Reshaping a nanobody against a bacterial response regulator

The target is a response regulator from Comamonadaceae, possibly a single domain of it.

Target sequence: MHLQAYVIEDNPTIRENLVGTLEELTSVRVAGTSATEDEAIGWIEANPDGWDLVIVDLFLKQGSGIHLAERIARRRPSQKIVVFSNYINPSVRKRCAQIGVDAVFDKSTEIDALVDYCAHQCFRIAQAHREAA

Starting nanobody: QVQLQESGGGLVQAGGSLRLSCAASGSKFSIRSAGWYRQAPGKQRELVAHSFITMPPAYADSVKGRFTISRDNAKNTVYLQMNSLKPEDTAVYYCNAVLRRGSGILKKYWGQGTQVTVSS

Backbone model:
């Protein structure tokens, strides 16, 4: 069973590289991507049980990643929202925590940590499925 | 070229212990995330244990309390301490690791495997 991830990132090169990295280095399956807040909301509303992890860039050309995170904060306990963005500082981390974001990763320094987090989530989900069987 | 080298396998009596090691070949590579998988004849490869950078390690239910994964960053090596071995633990054990060269791109590699045989 693969962890179903959804990625919101408007830079196509960064988006393609991120998807490739996650699917190569972890057992994540990226179920979809979008470049805008509105596309992401549309997909999430159409697929309320179709995702285990959403990866959000805070700085989008159309829409706002922080507003997106607020709009989807109500979710099943097993569903995780993480931020992967530039310009992460303590104020941004505190605001993300207040919204209910599960983790925050800086694009310039924390790709290793994001991959590690995703891999751990894959094992958590796989173990939960074994126990339910 | 980069390879993961497993060692420490062998024949052991039930109740015994073995320690597996997994080291990356080449001085410029660092192990970031790594784990052990095993495959018995006619079965699918399964997770045994996985060591994460920042998260707690994960273990298969069948090995919890008996196996311990650890790492030595100075030696760039991941270990699997296997205690209280059972015949059901008989398999080829494979190391799987994400490696980074210096500050470069991350890549995932598999080792060649090391045989563990537990006799009753």
């Amino acid at each position: 069973m693969h962890l179903q991830a959804y990625v919101i990132e408007d830079n196509p090169t960064i988006r393609e590289n991120l998807v490739g990295t996650l699917e190569e280095l972890t057992s994540v399956r990226v179920a979809g991507t979008s470049a805008t807040e509105d596309e992401a909301i549309g997909w999430i509303e159409a697929n309320p049980d179709g995702w285990d992890l959403v990866i959000v860039d805070l700085f989008l050309k159309q829409g706002s990643g922080i507003h997106l995170a607020e709009r989807i904060a109500r979710r099943r306990p097993s569903q995780k929202i993480v931020v992967f963005s530039n310009y992460i500082n303590p104020s941004v981390r505190k605001r993300c925590a207040q919204i209910g974001v599960d983790a925050v990763f800086d694009k310039s320094t924390e790709i290793d940590a994001l991959v590690d987090y995703c891999a751990h989530q894959c094992f958590r989900i796989a173990q939960a499925h074994r126990e339910a069987a | 070229q980069v390879q993961l080298q497993e060692s420490g396998g062998g024949l052991v009596q039930a109740g015994g212990s073995l320690r597996l090691s997994c080291a990356a070949s080449g001085s410029k590579f660092s192990i970031r995330s790594a784990g052990w998988y095993r495959q018995a004849p006619g079965k699918q490869r399964e997770l045994v244990a996985h060591s994460f950078i920042t998260m707690p390690p994960a273990y298969a239910d069948s090995v919890k309390g008996r196996f311990t994964i650890s790492r030595d960053n100075a030696k760039n090596t991941v270990y699997l301490q296997m205690n209280s071995l059972k015949p059901e633990d008989t398999a080829v054990y494979y190391c799987n690791a994400v490696l980074r060269r210096g500050s470069g791109i991350l890549k995932k590699y598999w080792g060649q495997g090391t045989q563990v045989t537990v006799s009753s």

Numbering runs sequentially along each chain, not by an antibody scheme. Nothing here has been made or tested, so structures and outcomes alike are computed predictions.

The starting design sits along a helical stretch of the target. Its Arg32 (CDR1) and Arg100 (CDR3) form salt bridges with target Asp112. In CDR2, Phe52 lies across target Asp116, Ala119, His120 and Phe123, flanked by Ile53 on Asp116 and Met55 on His120. Binder Leu47 and His50 also meet Phe123, while CDR3's Leu106 and Lys108 reach target Leu25. Every replacement below is in the binder.

1. Phe29→Ile replaces a CDR1 residue with no lasting hold on the target. With it, the predicted association improves, and this variant becomes the running best. Ile29 makes no lasting contact either, but binder Met55 now reaches target Tyr117 and the Pro56 backbone hydrogen-bonds to target His120, while Lys108 loses its hydrogen bond to the target's Leu25 backbone. The benefit is presumably indirect, perhaps through how the loops settle.

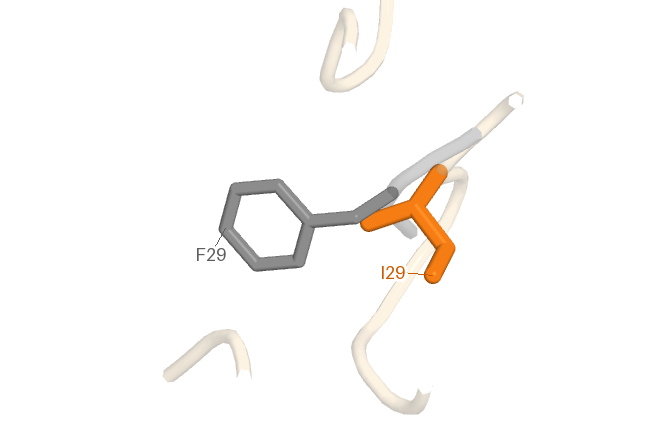
Phe29→Ile, with the old side chain gray and the new one orange; target residues, blue in these close-ups, are too distant to appear here. Dashes in these pictures mark polar contacts in a single prediction; the text counts only contacts that most of the models share.

2. Ala58→Leu enlarges a CDR2 residue that rests on target Phe123. As a result, predicted affinity is neither gained nor lost, and alanine stays. Leucine extends to target His120 and Arg124, so there seems to be room here but little reward for filling it.

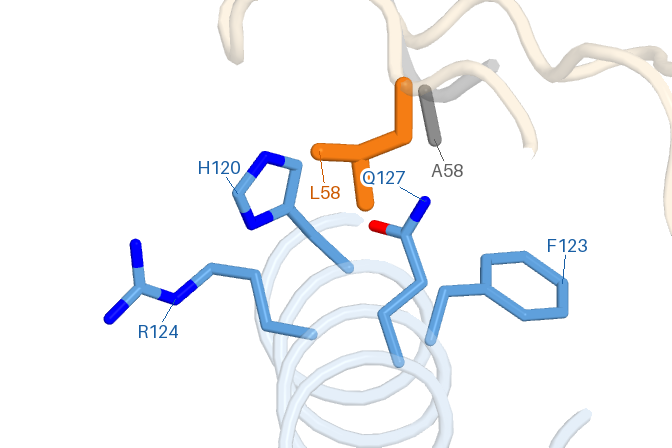
Ala58→Leu beside target His120, Phe123, Arg124 and Gln127.

3. Pro56→Arg alters the CDR2 residue whose backbone bonds to target His120. The modelled result is a regression from the running best. Arginine keeps no lasting contact, and the hydrogen bond is gone. Proline's rigid ring may be what holds this backbone in position.

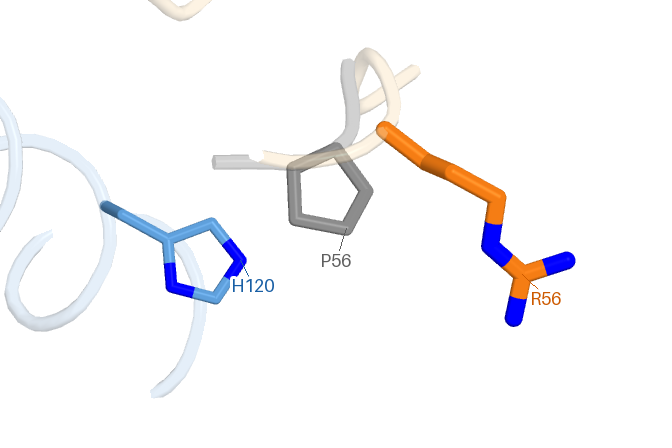
Pro56→Arg near target His120.

4. Thr54→His changes a CDR2 residue that hydrogen-bonds through its backbone to target Asp116. Against the running best, the computed outcome is positive for binding, and His54 is carried forward. The bond survives, and the ring settles against target Asp112, Ala113 and Asp116. Binder Met55 also reaches Asp116, though Ile53 and Leu106 give up some packing. Covering this acidic patch with a polar ring plausibly outweighs those losses.

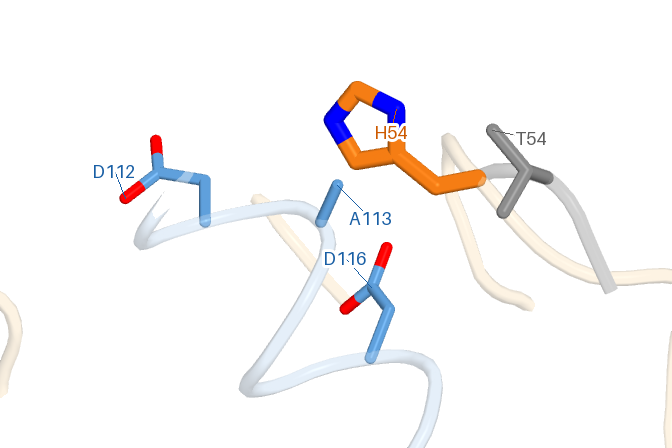
Thr54→His with target Asp112, Ala113 and Asp116.

5. The binder is changed by Ser33→Ile, at a CDR1 position that only grazes target Asp116. What follows is a large predicted impairment, and serine stays. Isoleucine presses on Asp116, and binder Ile53 and Leu106 regain their packing, but His54 loses its own against Asp112 and Asp116, and framework Tyr37 leaves target Phe123. The branched side chain may compete with His54 around the same patch.

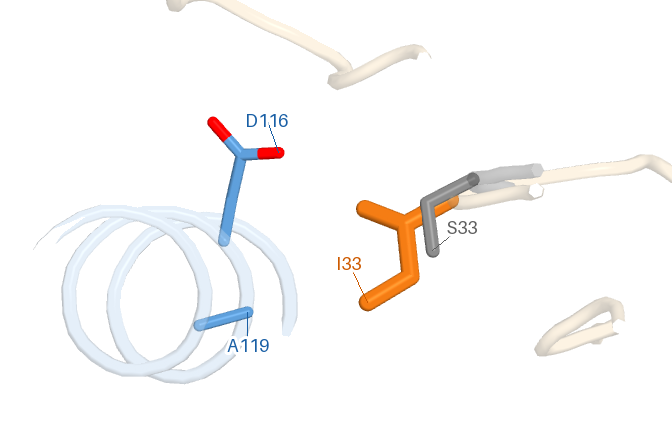
Ser33→Ile with target Asp116 and Ala119.

6. Arg32→Lys keeps the positive charge that pairs with target Asp112. Should the binder carry it, affinity is expected to fall, so arginine remains. Lysine still makes the salt bridge and lies against Asp112, but binder His54 loses touch with that residue as Leu106 gains it. The cost may lie in this rearrangement, since the charge pairing survives.

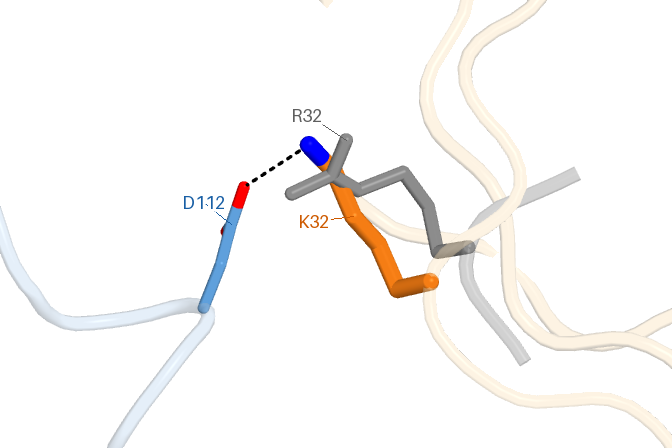
Arg32→Lys facing target Asp112.

7. Phe52→Tyr adds a hydroxyl to the ring spanning target Asp116, Ala119, His120 and Phe123. With it, the modelled association deteriorates, and the variant is dropped. Tyrosine loses Phe123, as do binder Tyr37 and His50. A hydroxyl is costly to bury without a partner, which may be the trouble here.

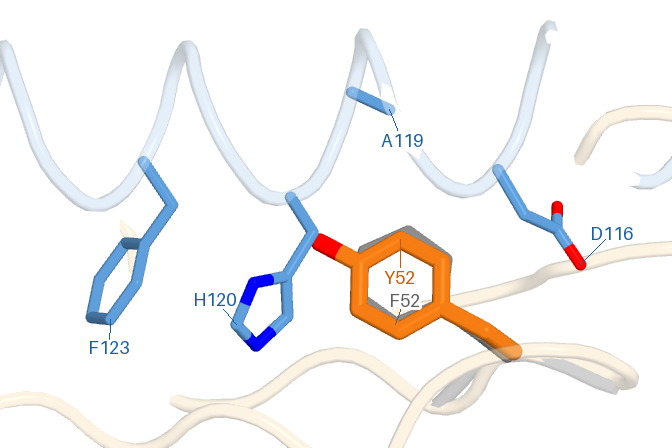
Phe52→Tyr against target Asp116, Ala119, His120 and Phe123.

8. Lys107→Trp puts a large aromatic at a CDR3 position that just brushes target Leu25. Predicted affinity is lost as a result, so lysine is kept. Tryptophan finds no stable contact, and the interface does not explain the decline.

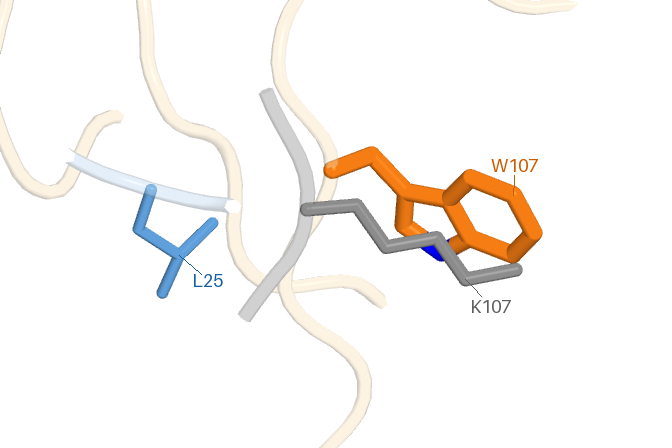
Lys107→Trp near target Leu25.

9. His54→Ser and Met55→Tyr come together. The histidine covers target Asp112, Ala113 and Asp116, and the methionine lies on Asp116, Tyr117 and His120. The pair is a computed improvement on the running best, and both are carried forward. Ser54 keeps just the backbone bond to Asp116, while Tyr55 takes over methionine's partners. Binder Ile53 and Leu106 recover packing around Asp112, although Tyr37, His50 and Phe52 slip off target Phe123. A small residue beside a broad ring may fit the helix better, but neither replacement can be credited alone.

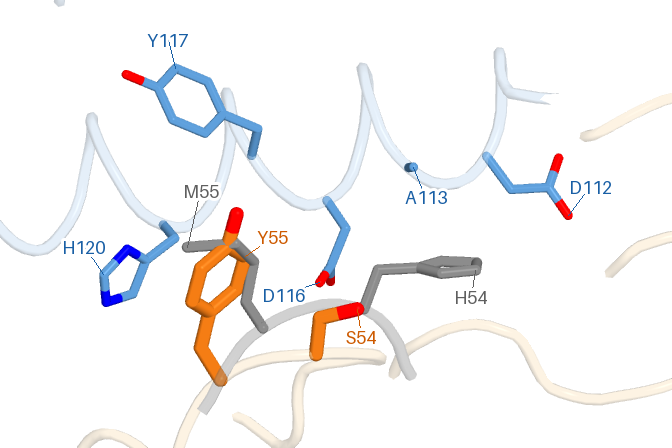
His54→Ser and Met55→Tyr with target Asp112, Ala113, Asp116, Tyr117 and His120.

10. Phe52→Tyr returns, now that the phenylalanine lies on target Asp116, Ala119 and His120. Against the running best, the computed outcome is negative for binding, and Phe52 stays. Tyrosine keeps the same partners, while binder Asp61 comes close to the like-charged target Glu131. Losing Phe123 cannot be the cause this time, which strengthens the suspicion that the hydroxyl itself fits poorly.

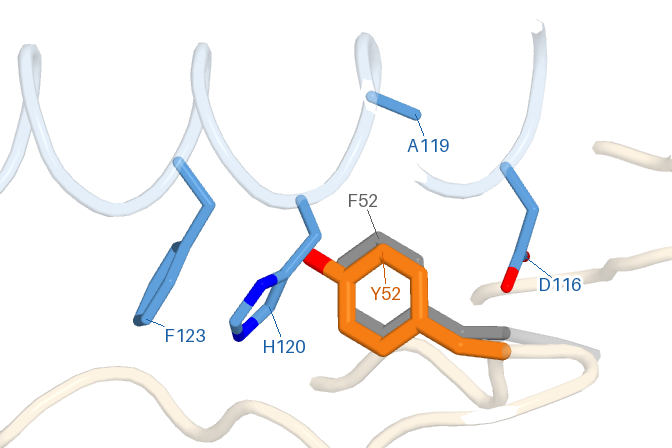
Phe52→Tyr with target Asp116, Ala119, His120 and Phe123.

11. The binder is changed by Tyr55→Leu, removing the ring that rests on target Asp116, Tyr117 and His120. A large impairment of predicted binding follows, and tyrosine is retained. Leucine still meets Tyr117 and His120 but not Asp116, and binder Ser54 loses its backbone bond there. His50 and Phe52 return to target Phe123 without making up the loss. Methionine and tyrosine can both span to Asp116, so leucine may simply lack the reach.

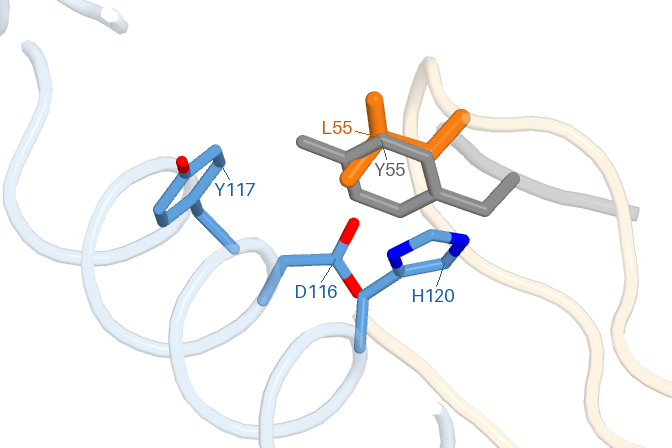
Tyr55→Leu with target Asp116, Tyr117 and His120.

12. Ser33→Ile is paired with Ala58→Met; the serine skims target Asp116 and the alanine touches Phe123. Should the binder carry both, its affinity is expected to hold about steady, and neither is adopted. Ile33 leans on Asp116 and Met58 on Phe123, while binder Phe52 loses Asp116 and Lys108 loses its bond to target Leu25, which had re-formed. The earlier penalty of Ile33 may have depended on His54, or Met58 may be offsetting it.

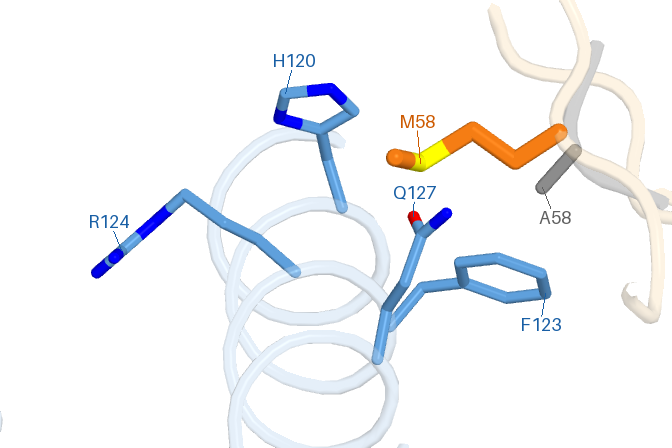
Ala58→Met with target His120, Phe123, Arg124 and Gln127.

13. Ala58→Met now comes alone, again replacing the alanine on target Phe123. With it, the predicted association holds, and the running best is unchanged. Methionine adds target Arg124, and binder His50 and Phe52 regain Phe123. As with leucine, more contact here brings no clear benefit. That also suggests Ile33 is tolerated in this background, with little for Met58 to offset.

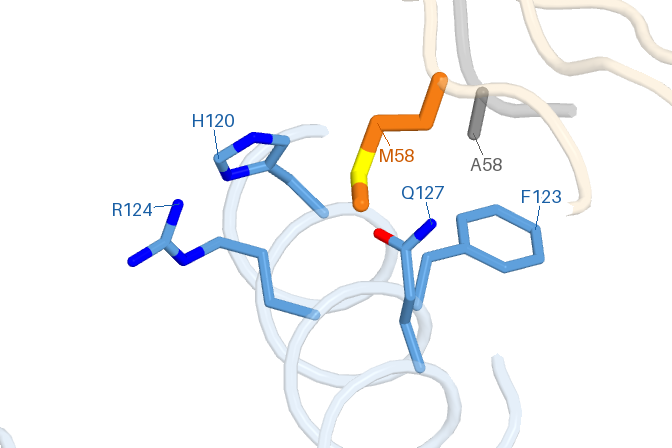
Ala58→Met on its own, with target His120, Phe123, Arg124 and Gln127.

14. Arg32→Lys revisits the salt bridge to target Asp112, this time with Ser54 and Tyr55 in the binder. Modelled affinity is neither gained nor lost, so arginine stays. Lysine preserves the bridge and nestles against Asp112. With no His54 to disturb, either positive side chain apparently serves.

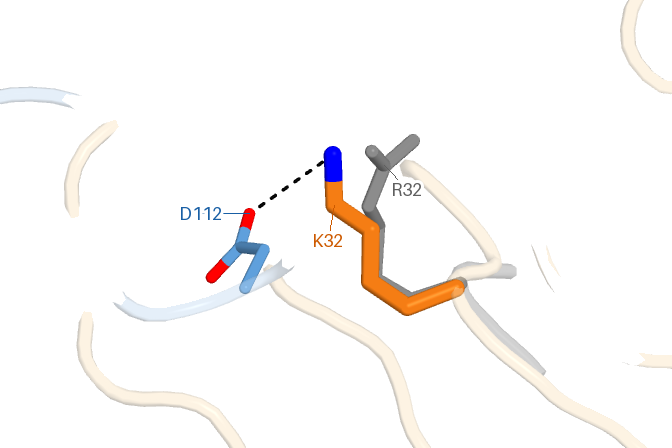
Arg32→Lys beside target Asp112.

15. Ser54→Asn and Tyr59→Glu are made together in CDR2. The serine's backbone bonds to target Asp116, and the tyrosine is only marginally in touch with Phe123. The prediction is a regression from the running best, and both are discarded. Neither new residue holds the target. Binder Ile53 also loses its backbone bond to Asp116, and Phe52 its packing there, although Arg32 gains a salt bridge to Asp116 and Asp61 bonds to target Gln127. A loosened CDR2 is the likely cause, but the blame cannot be divided.

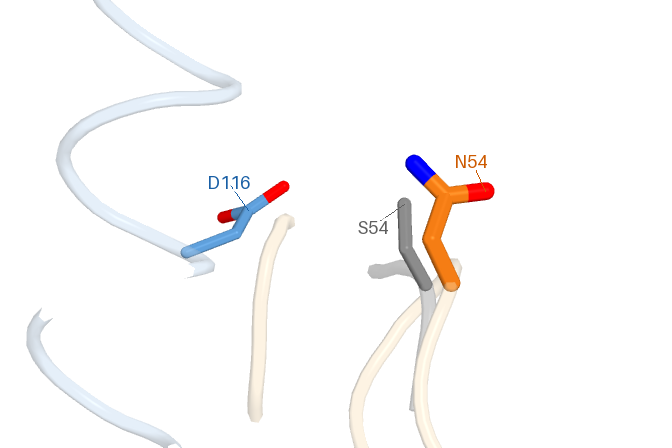
Ser54→Asn near target Asp116.

16. Tyr59→Lys accompanies Leu106→Thr. The tyrosine grazes target Phe123, while the leucine sits against target Leu25, Asp112 and Val115. Against the running best, the computed outcome is strongly negative for binding, and neither is kept. Lys59 makes no lasting contact, and Thr106 retains only Leu25. Binder Lys108 loses its bond to Leu25, and Ile53 leaves Asp112. Shorter, more polar threonine probably fills this largely hydrophobic spot poorly, though losing Tyr59 may contribute too.

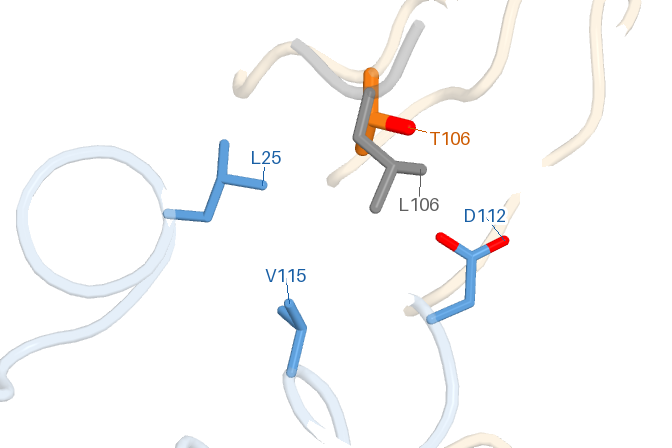
Leu106→Thr with target Leu25, Asp112 and Val115.

The best design overall is variant 9, which differs from the start by Phe29→Ile, Thr54→Ser and Met55→Tyr. It is predicted to bind far better than the start, with a confidently modelled interface.

Final nanobody: QVQLQESGGGLVQAGGSLRLSCAASGSKISIRSAGWYRQAPGKQRELVAHSFISYPPAYADSVKGRFTISRDNAKNTVYLQMNSLKPEDTAVYYCNAVLRRGSGILKKYWGQGTQVTVSS

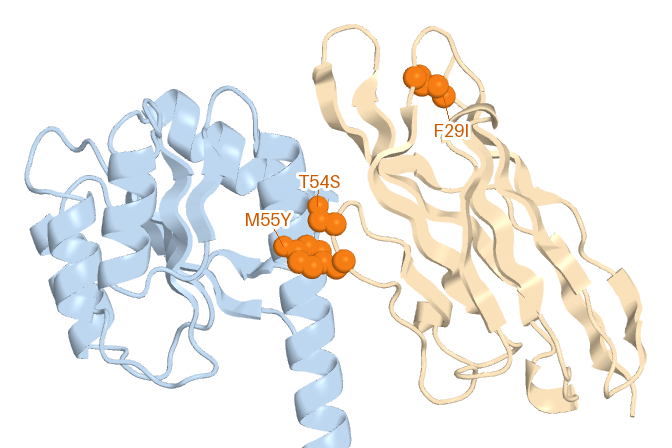
The final complex, with the target pale blue, the binder pale orange and the side chains that differ from the start as orange spheres.

The predictions favor a binder that meets target Asp112 with positive charge, here Arg32 and Arg100, and holds Asp116 through the backbone of residues 53 and 54. Around that anchor, they favor phenylalanine at 52 over target Ala119 and His120, and a small serine at 54 paired with a tyrosine at 55 that spans Asp116, Tyr117 and His120. Proline suits 56, and isoleucine at 29 seems to help indirectly. In CDR3, the preferred arrangement has hydrophobic Leu106 against target Leu25 and Val115, with Lys108 bonding to the Leu25 backbone. At the far end, binder Leu47 and Ala58 rest on target Phe123, and Asp61 pairs with Arg130.

The same predictions argue against tyrosine at 52, leucine at 55, arginine at 56 and tryptophan at 107. Charged residues at 59 are suspect, though they appear only alongside other replacements. Isoleucine at 33 and lysine at 32 are at best neutral, and extra bulk at 58 adds contact without a predicted gain.